Engineer: Which surface of the target does this nanobody cover? The target is a DUF1273 domain-containing protein from Clostridia.

Target sequence: MVIAFLGHSDFIGWAEYESTMMHLLKAIIGEEAVDFYLGGYGNFDSFAYECCRKYKLNNKRCNLVFVTPYVTEEYQRTRLQYEKERYDCILYPEIEDKPLRFAITYRNRAMIDSADVVIAYIRKTYGGAYKTYRYAIGKNKTVINLADEEALQRFCI

Starting nanobody: DVQLVESGGGLVQPGGSLRLSCAASGRISSSNPMGWFRQAPGKEREFVVAILPGGRIMDAVSLEGRFTISRDNAKNTVYLQINSLRPEDTAVYYCASTRSGSNGGVVRPEFYDYWGQGTLVTVSS

Here is the predicted structure of the unmutated complex.
């Protein structure tokens, strides 16, 4: 099972949503092996990373996967070396032929394309996170929005 | 109807390099993931590296970038380049694939339906 995460970079709901996220992960994953696709820059992405890291402490069949936003030699030699220490595996998207200004967009789409489930926090109908959310819906992915209380009722019991 | 055949294994000295090949036949193409795994004596099968549809690469952080995968679509063959060989790299190396449309789970042996017989790499001084 592959779980990907997307949400607003200005997310401030850590205390409010941590218990919900941990419960949701258990409900979705059950006894299956899971790979968490991670690597965003925003506050929600940091929140997702820490929740997945906590999940891994008690679940041996779990991998933290960093999906790199850049594949340039400079990035790989510098920033990527720092990120590697926090993960089990690195996924290198095929983005070498894309303009660098769109690298984040293409990385996010690669994460969504690989995912079985997308856990989101989307409250705004604009911006990069919302556009990625719409991409996931258009690809007919299973998307669970933490900002949607009705969607969560299925898993909170 | 799928066959995977590894080749290129052998005895090498520490610090050397080796290139393994995996020729795929049957209904496996560049739209299917191809992974390399290894199994040292007395250990479980370990993920090394995979190439996914669209040319995306997944590697294991613990192997420190010494293992590089590439694909030749015309020959329907993937390669594993192993550099800076160490005695701990001594193992049987397996290539694997699946006809599944999902790209998730490529780091796990149970994701793959088809396996080669393996090729032995021995690193000794």
């Amino acid at each position: 099972m592959v779980i990907a995460f997307l949400g607003h970079s200005d997310f401030i709901g850590w205390a409010e949503y941590e218990s919900t996220m941990m419960h949701l992960l258990k409900a979705i994953i059950g006894e299956e092996a899971v790979d968490f696709y991670l690597g965003g820059y925003g506050n929600f992405d940091s929140f997702a990373y820490e929740c997945c890291r906590k999940y891994k402490l008690n679940n041996k069949r779990c991998n933290l996967v960093f999906v790199t936003p850049y594949v340039t030699e400079e990035y790989q030699r510098t920033r990527l070396q720092y990120e590697k220490e926090r993960y089990d595996c690195i996924l290198y998207p095929e983005i070498e032929d894309k303009p660098l200004r769109f690298a984040i967009t293409y990385r996010n789409r690669a994460m969504i394309d690989s995912a079985d489930v997308v856990i989101a926090y989307i409250r705004k109908t604009y911006g990069g996170a919302y556009k990625t959310y719409r991409y996931a819906i258009g690809k007919n992915k299973t998307v669970i929005n933490l900002a949607d209380e009705e969607a969560l009722q299925r898993f909170c019991i | 109807d799928v066959q995977l055949v590894e080749s290129g294994g052998g005895l090498v000295q520490p610090g050397g390099s080796l290139r393994l090949s995996c020729a795929a036949s049957g209904r496996i193409s560049s739209s299917n993931p191809m992974g390399w795994f290894r199994q040292a004596p007395g250990k479980e099968r370990e993920f090394v590296v995979a190439i996914l549809p669209g040319g995306r690469i997944m590697d294991a952080v613990s192997l420190e970038g010494r293992f590089t995968i590439s694909r030749d679509n015309a020959k329907n063959t993937v390669y594993l380049q192993i550099n800076s060989l160490r005695p701990e790299d001594t193992a049987v190396y397996y290539c694997a694939s699946t006809r599944s449309g999902s790209n998730g789970g490529v780091v796990r042996p149970e994701f793959y339906d088809y396996w080669g017989q393996g090729t032995l790499v021995t690193v000794s001084s």

Analyst: It covers several beta strands and their adjoining loops. CDR2 pairs with the target's backbone at I90 and Y92, beside a largely hydrophobic patch, while CDR3 lies near the target's charged D35 and R61. Numbering is sequential along each chain and follows no antibody scheme. Every structure and binding outcome here comes from prediction, not measurement.

Engineer: The first round is G105L, in CDR3. What happens?

Analyst: G105 only grazes the target's V2 and D35. With leucine, the nanobody is far less likely to bind, by the model. No reliable pose emerges, possibly because a large side chain has no room here.

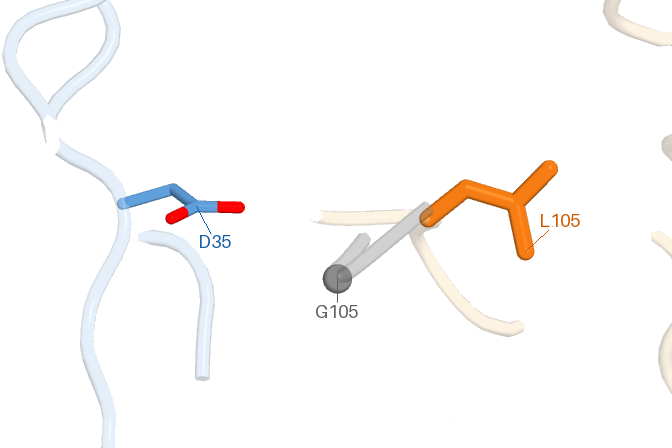
G105L is laid onto the earlier design's pose near target D35, with the old side chain gray, the new one orange and target residues blue. Dashes in these pictures mark polar contacts in a single prediction; the text counts only contacts that most of the models share.

Engineer: And E110M?

Analyst: E110, in CDR3, forms a salt bridge with the target's R61. The mutant is a much poorer predicted binder and cannot be placed with confidence. Methionine has no charge, so losing the ion pair is the likely cause.

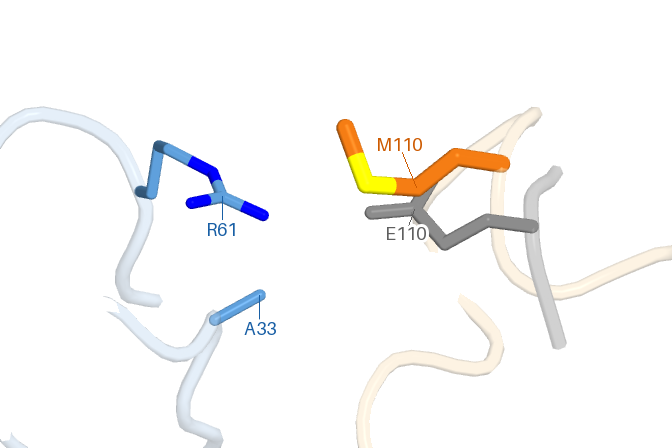
E110M is shown with target A33 and R61.

Engineer: What about L52Y, in CDR2?

Analyst: L52 brushes the target's L91. Predicted binding is about the same, so leucine stays. Tyrosine rests against L91 and hydrogen-bonds to the target's Y37, but these contacts bring no evident gain.

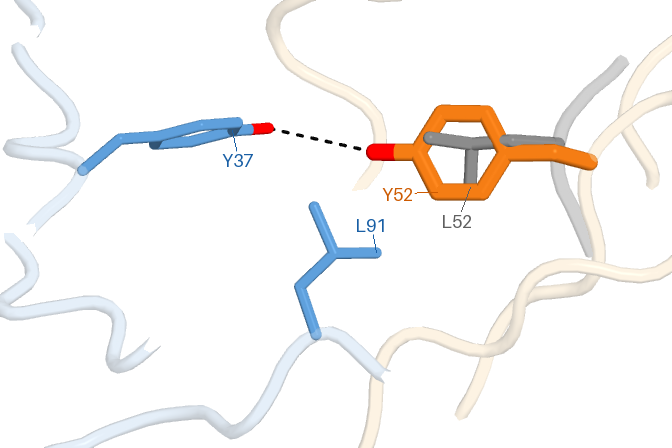
L52Y is shown with target Y37 and L91.

Engineer: How does G55E fare?

Analyst: G55, in CDR2, just reaches the target's E94. The mutation is predicted to be harmless but no help, and is not kept. Glutamate also stays at the fringe of E94, which may spare it much repulsion. Elsewhere, the binder's V107 gains contact with the target's N63.

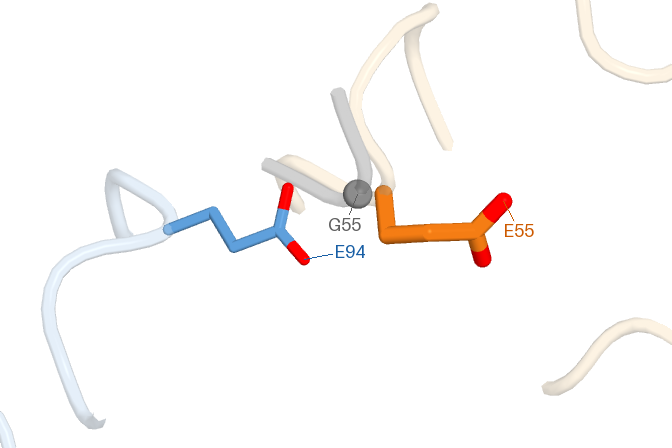
G55E is shown with target E94.

Engineer: What does M58Y do?

Analyst: M58, in CDR2, sits against the target's Y37, V65, C89 and L91. The mutant is predicted to bind far more weakly. It has no dependable pose, and a rigid ring may not fit where flexible methionine does.

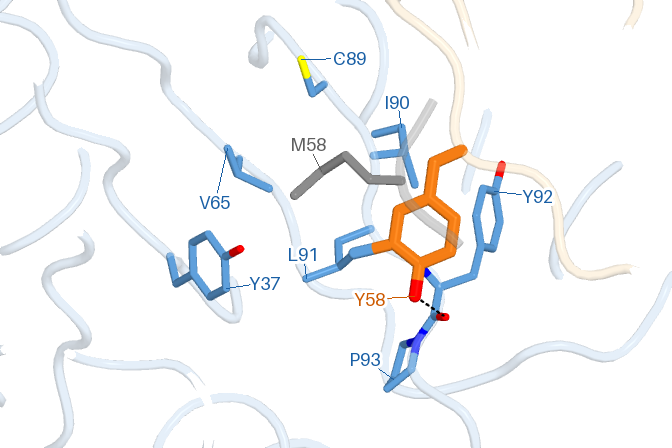
M58Y is shown with target residues including Y37, V65, C89 and L91.

Engineer: And E110Y?

Analyst: This again replaces the glutamate paired with the target's R61, and is predicted to be very harmful. The placement becomes uncertain, as it does with methionine, which suggests that the negative charge matters.

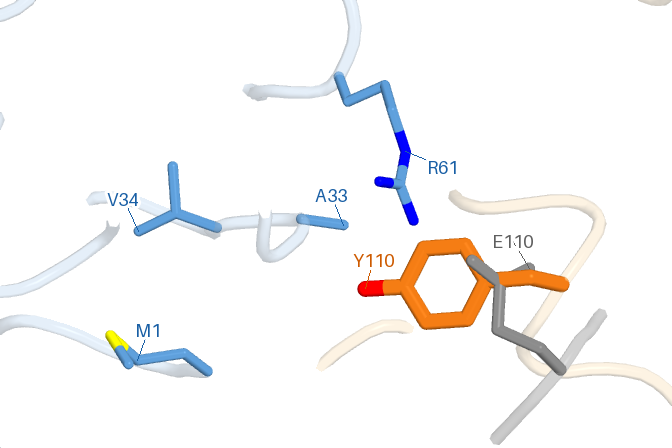
E110Y is shown with target M1, A33, V34 and R61.

Engineer: What about R108Y, in CDR3?

Analyst: R108 touches the target's A33, hydrogen-bonds to the backbone of V34 and R61, and forms a salt bridge with D35. The mutant is a better predicted binder and becomes the parent sequence. Of those contacts, tyrosine keeps only A33. The binder's G105 gains a backbone hydrogen bond to D35 and its V107 meets the target's N63, while its R56 loses a hydrogen bond to the target's S114. Perhaps CDR3 settles better around tyrosine.

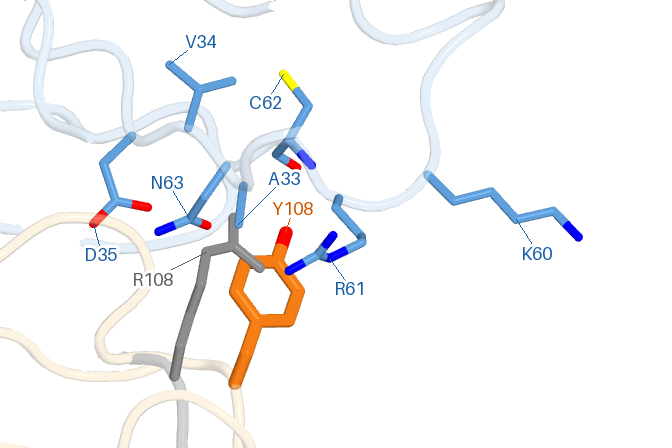
R108Y is shown with target residues including A33, D35, R61 and N63.

Engineer: How does G54V compare with that parent?

Analyst: G54, in CDR2, skims the target's E94. Predicted binding hardly moves, and the parent sequence stands. Valine leans on E94 and the binder's R56 gains a salt bridge to it, but an ion pair that may be exposed to water need not add much.

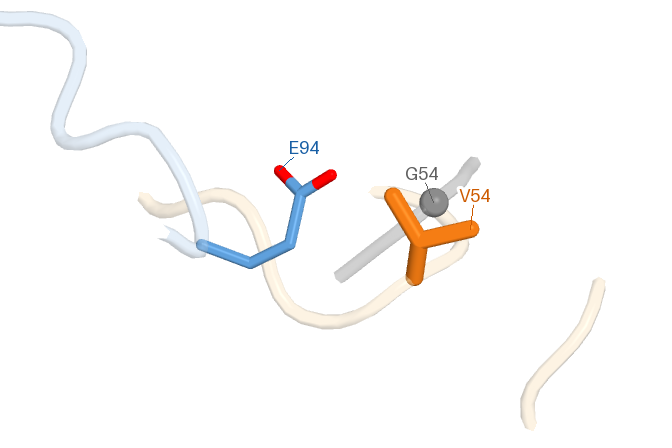
G54V is shown with target E94.

Engineer: And V106F?

Analyst: V106, in CDR3, has only glancing contact with the target's D35. The mutation is predicted to be neutral and is left out. The ring likewise hardly engages D35, so it probably adds little to the interface. The binder's R56 regains its hydrogen bond to the target's S114, without apparent benefit.

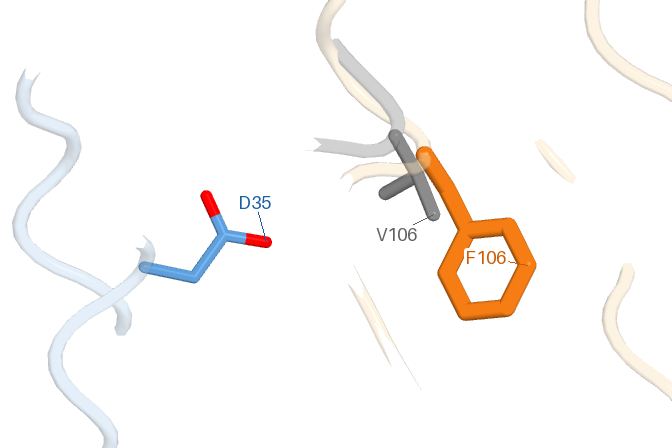
V106F is shown with target D35.

Engineer: What happens with G105A?

Analyst: The backbone of G105 now hydrogen-bonds to the target's D35. The mutant is about as likely to bind, by the model, and glycine stays. Alanine loses that bond and lightly touches the target's M1, V2, A33 and D35. The binder's Y108 gains hydrogen bonds to the target's backbone at R61 and N63, which may compensate.

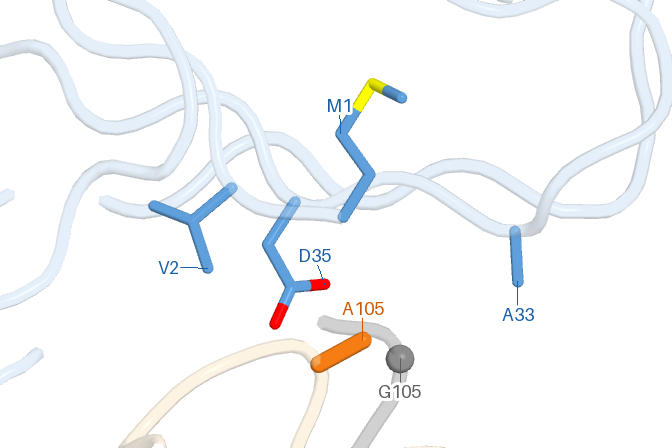
G105A is shown with target M1, V2, A33 and D35.

Engineer: What about I57T, in CDR2?

Analyst: I57 pairs backbone to backbone with the target's Y92 and also packs against it. The mutant is predicted to bind more tightly and becomes the parent sequence. Threonine keeps the backbone bond but loses the packing, so the contacts do not explain the gain.

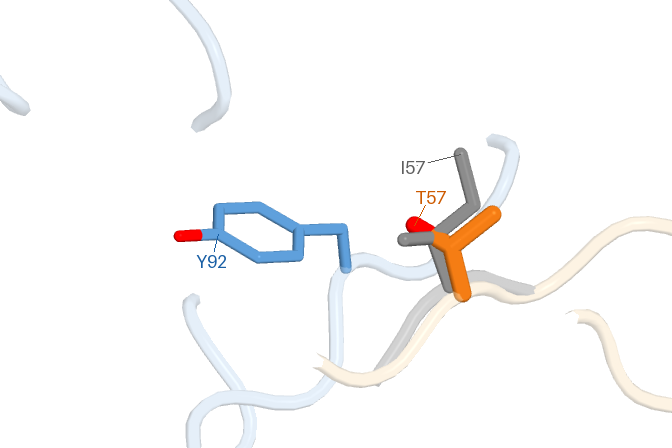
I57T is shown with target Y92.

Engineer: And E110D?

Analyst: E110 still forms its salt bridge with the target's R61. The mutation is predicted to be helpful and joins R108Y and I57T in the parent sequence. Aspartate keeps the bridge, and its shorter side chain may hold the charge in place with less loss of freedom.

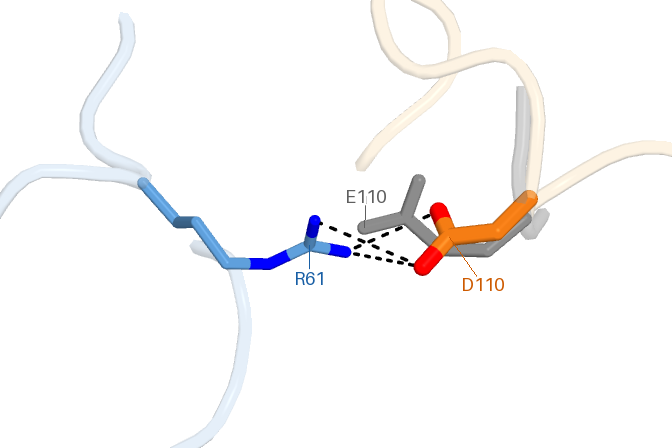
E110D is shown with target R61.

Engineer: How does G105K fare?

Analyst: G105 has its backbone hydrogen bond to the target's D35. The mutant is a far poorer predicted binder and is dropped. Lysine lies against the target's M1, and the binder's V107 leaves the target's N63. The binder's Y108 swaps its hydrogen bond to the target's C62 backbone for bonds to V34 and D35. Taken with leucine and alanine, this suggests that bulk here disturbs the loop.

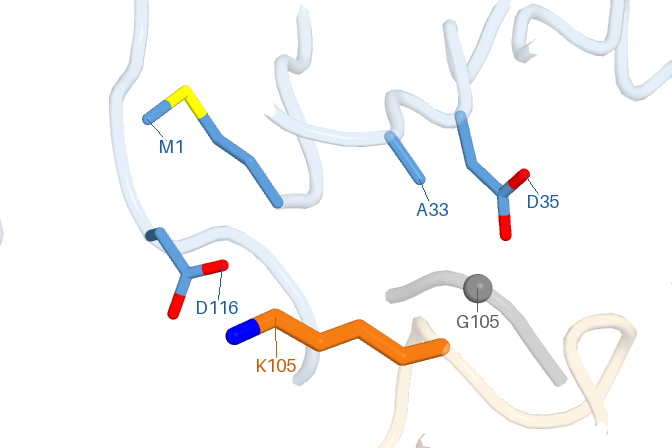
G105K is shown with target M1, A33, D35 and D116.

Engineer: What does Y108K do?

Analyst: In this parent, Y108 rests on the target's A33 and R61 and hydrogen-bonds to the backbone of C62. The mutant is predicted to bind much more weakly, so tyrosine stays. Lysine retains only the contact with R61, where its positive charge may be unwelcome.

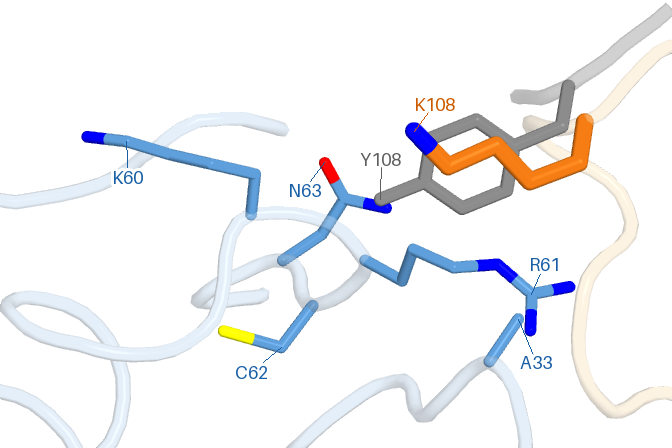
Y108K is shown with target A33, K60, R61, C62 and N63.

Engineer: And Y108R?

Analyst: This restores the starting residue in place of the tyrosine that meets the target's A33, R61 and C62. It is predicted to be very harmful and is not kept. Arginine holds only A33. The binder's V107 gains the target's C89, while its R56 loses the target's L91. As with lysine, a positive side chain seems to suit the neighborhood of R61 less well than a neutral ring.

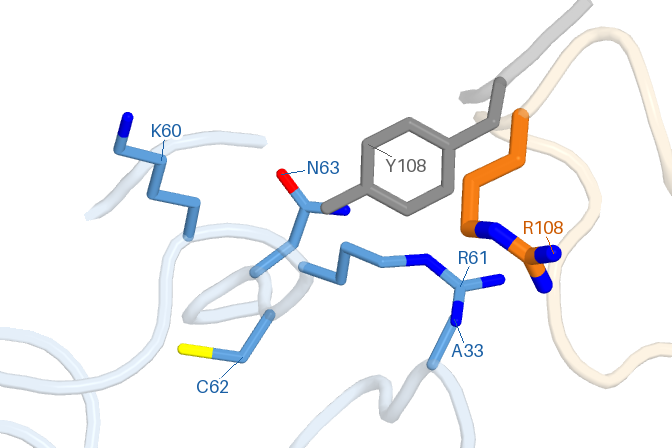
Y108R is shown with target A33, K60, R61, C62 and N63.

Engineer: What about M58I?

Analyst: M58 still covers the target's Y37, V65, C89 and L91. The mutant is much less likely to bind, by the model, and methionine stays. Isoleucine loses Y37 and keeps the rest, while the binder's Y108 gains a hydrogen bond to the target's R61 backbone. The shorter, branched side chain probably cannot span the patch.

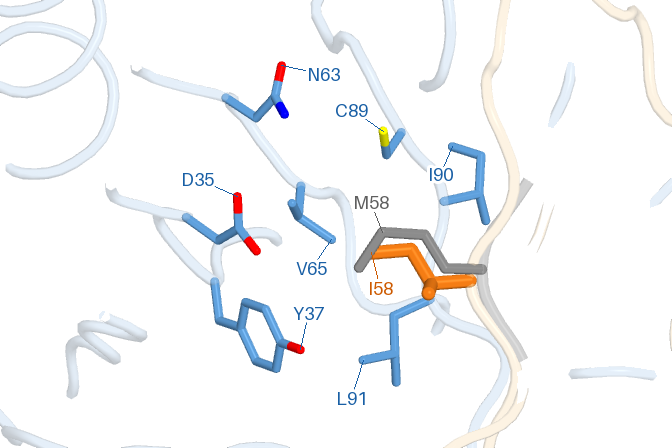
M58I is shown with target residues including Y37, V65, C89 and L91.

Engineer: Which design comes out best over all the rounds?

Analyst: The one carrying I57T, R108Y and E110D. It is a far better predicted binder than the start, and its interface is modelled with confidence.

Final sequence: DVQLVESGGGLVQPGGSLRLSCAASGRISSSNPMGWFRQAPGKEREFVVAILPGGRTMDAVSLEGRFTISRDNAKNTVYLQINSLRPEDTAVYYCASTRSGSNGGVVYPDFYDYWGQGTLVTVSS

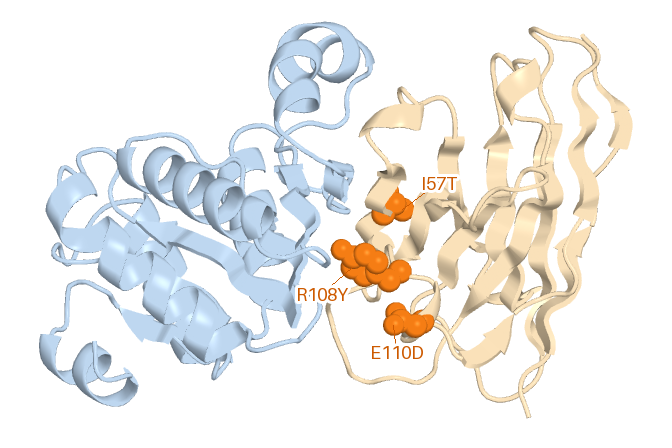
The whole final complex is shown with the target pale blue, the binder pale orange and side chains that differ from the start as orange spheres.

Engineer: So what does this target want from a binder?

Analyst: The predictions favor backbone pairing from the binder's T57, D59 and V61 to the target's Y92, I90 and D88, with threonine preferred to isoleucine at 57 and flexible M58 spanning the hydrophobic patch. The framework's F47 and V61 also lie against the target's C89, though neither they nor D59 are tested by mutation. In CDR3, the predictions favor a small residue at 105, tyrosine at 108 and an acid at 110, preferably aspartate, facing the target's R61.

They disfavor bulk at 105, positive charge at 108, uncharged replacements at 110, and tyrosine or isoleucine at 58. The larger side chains tried at 52, 54, 55 and 106 are tolerated but bring no predicted gain.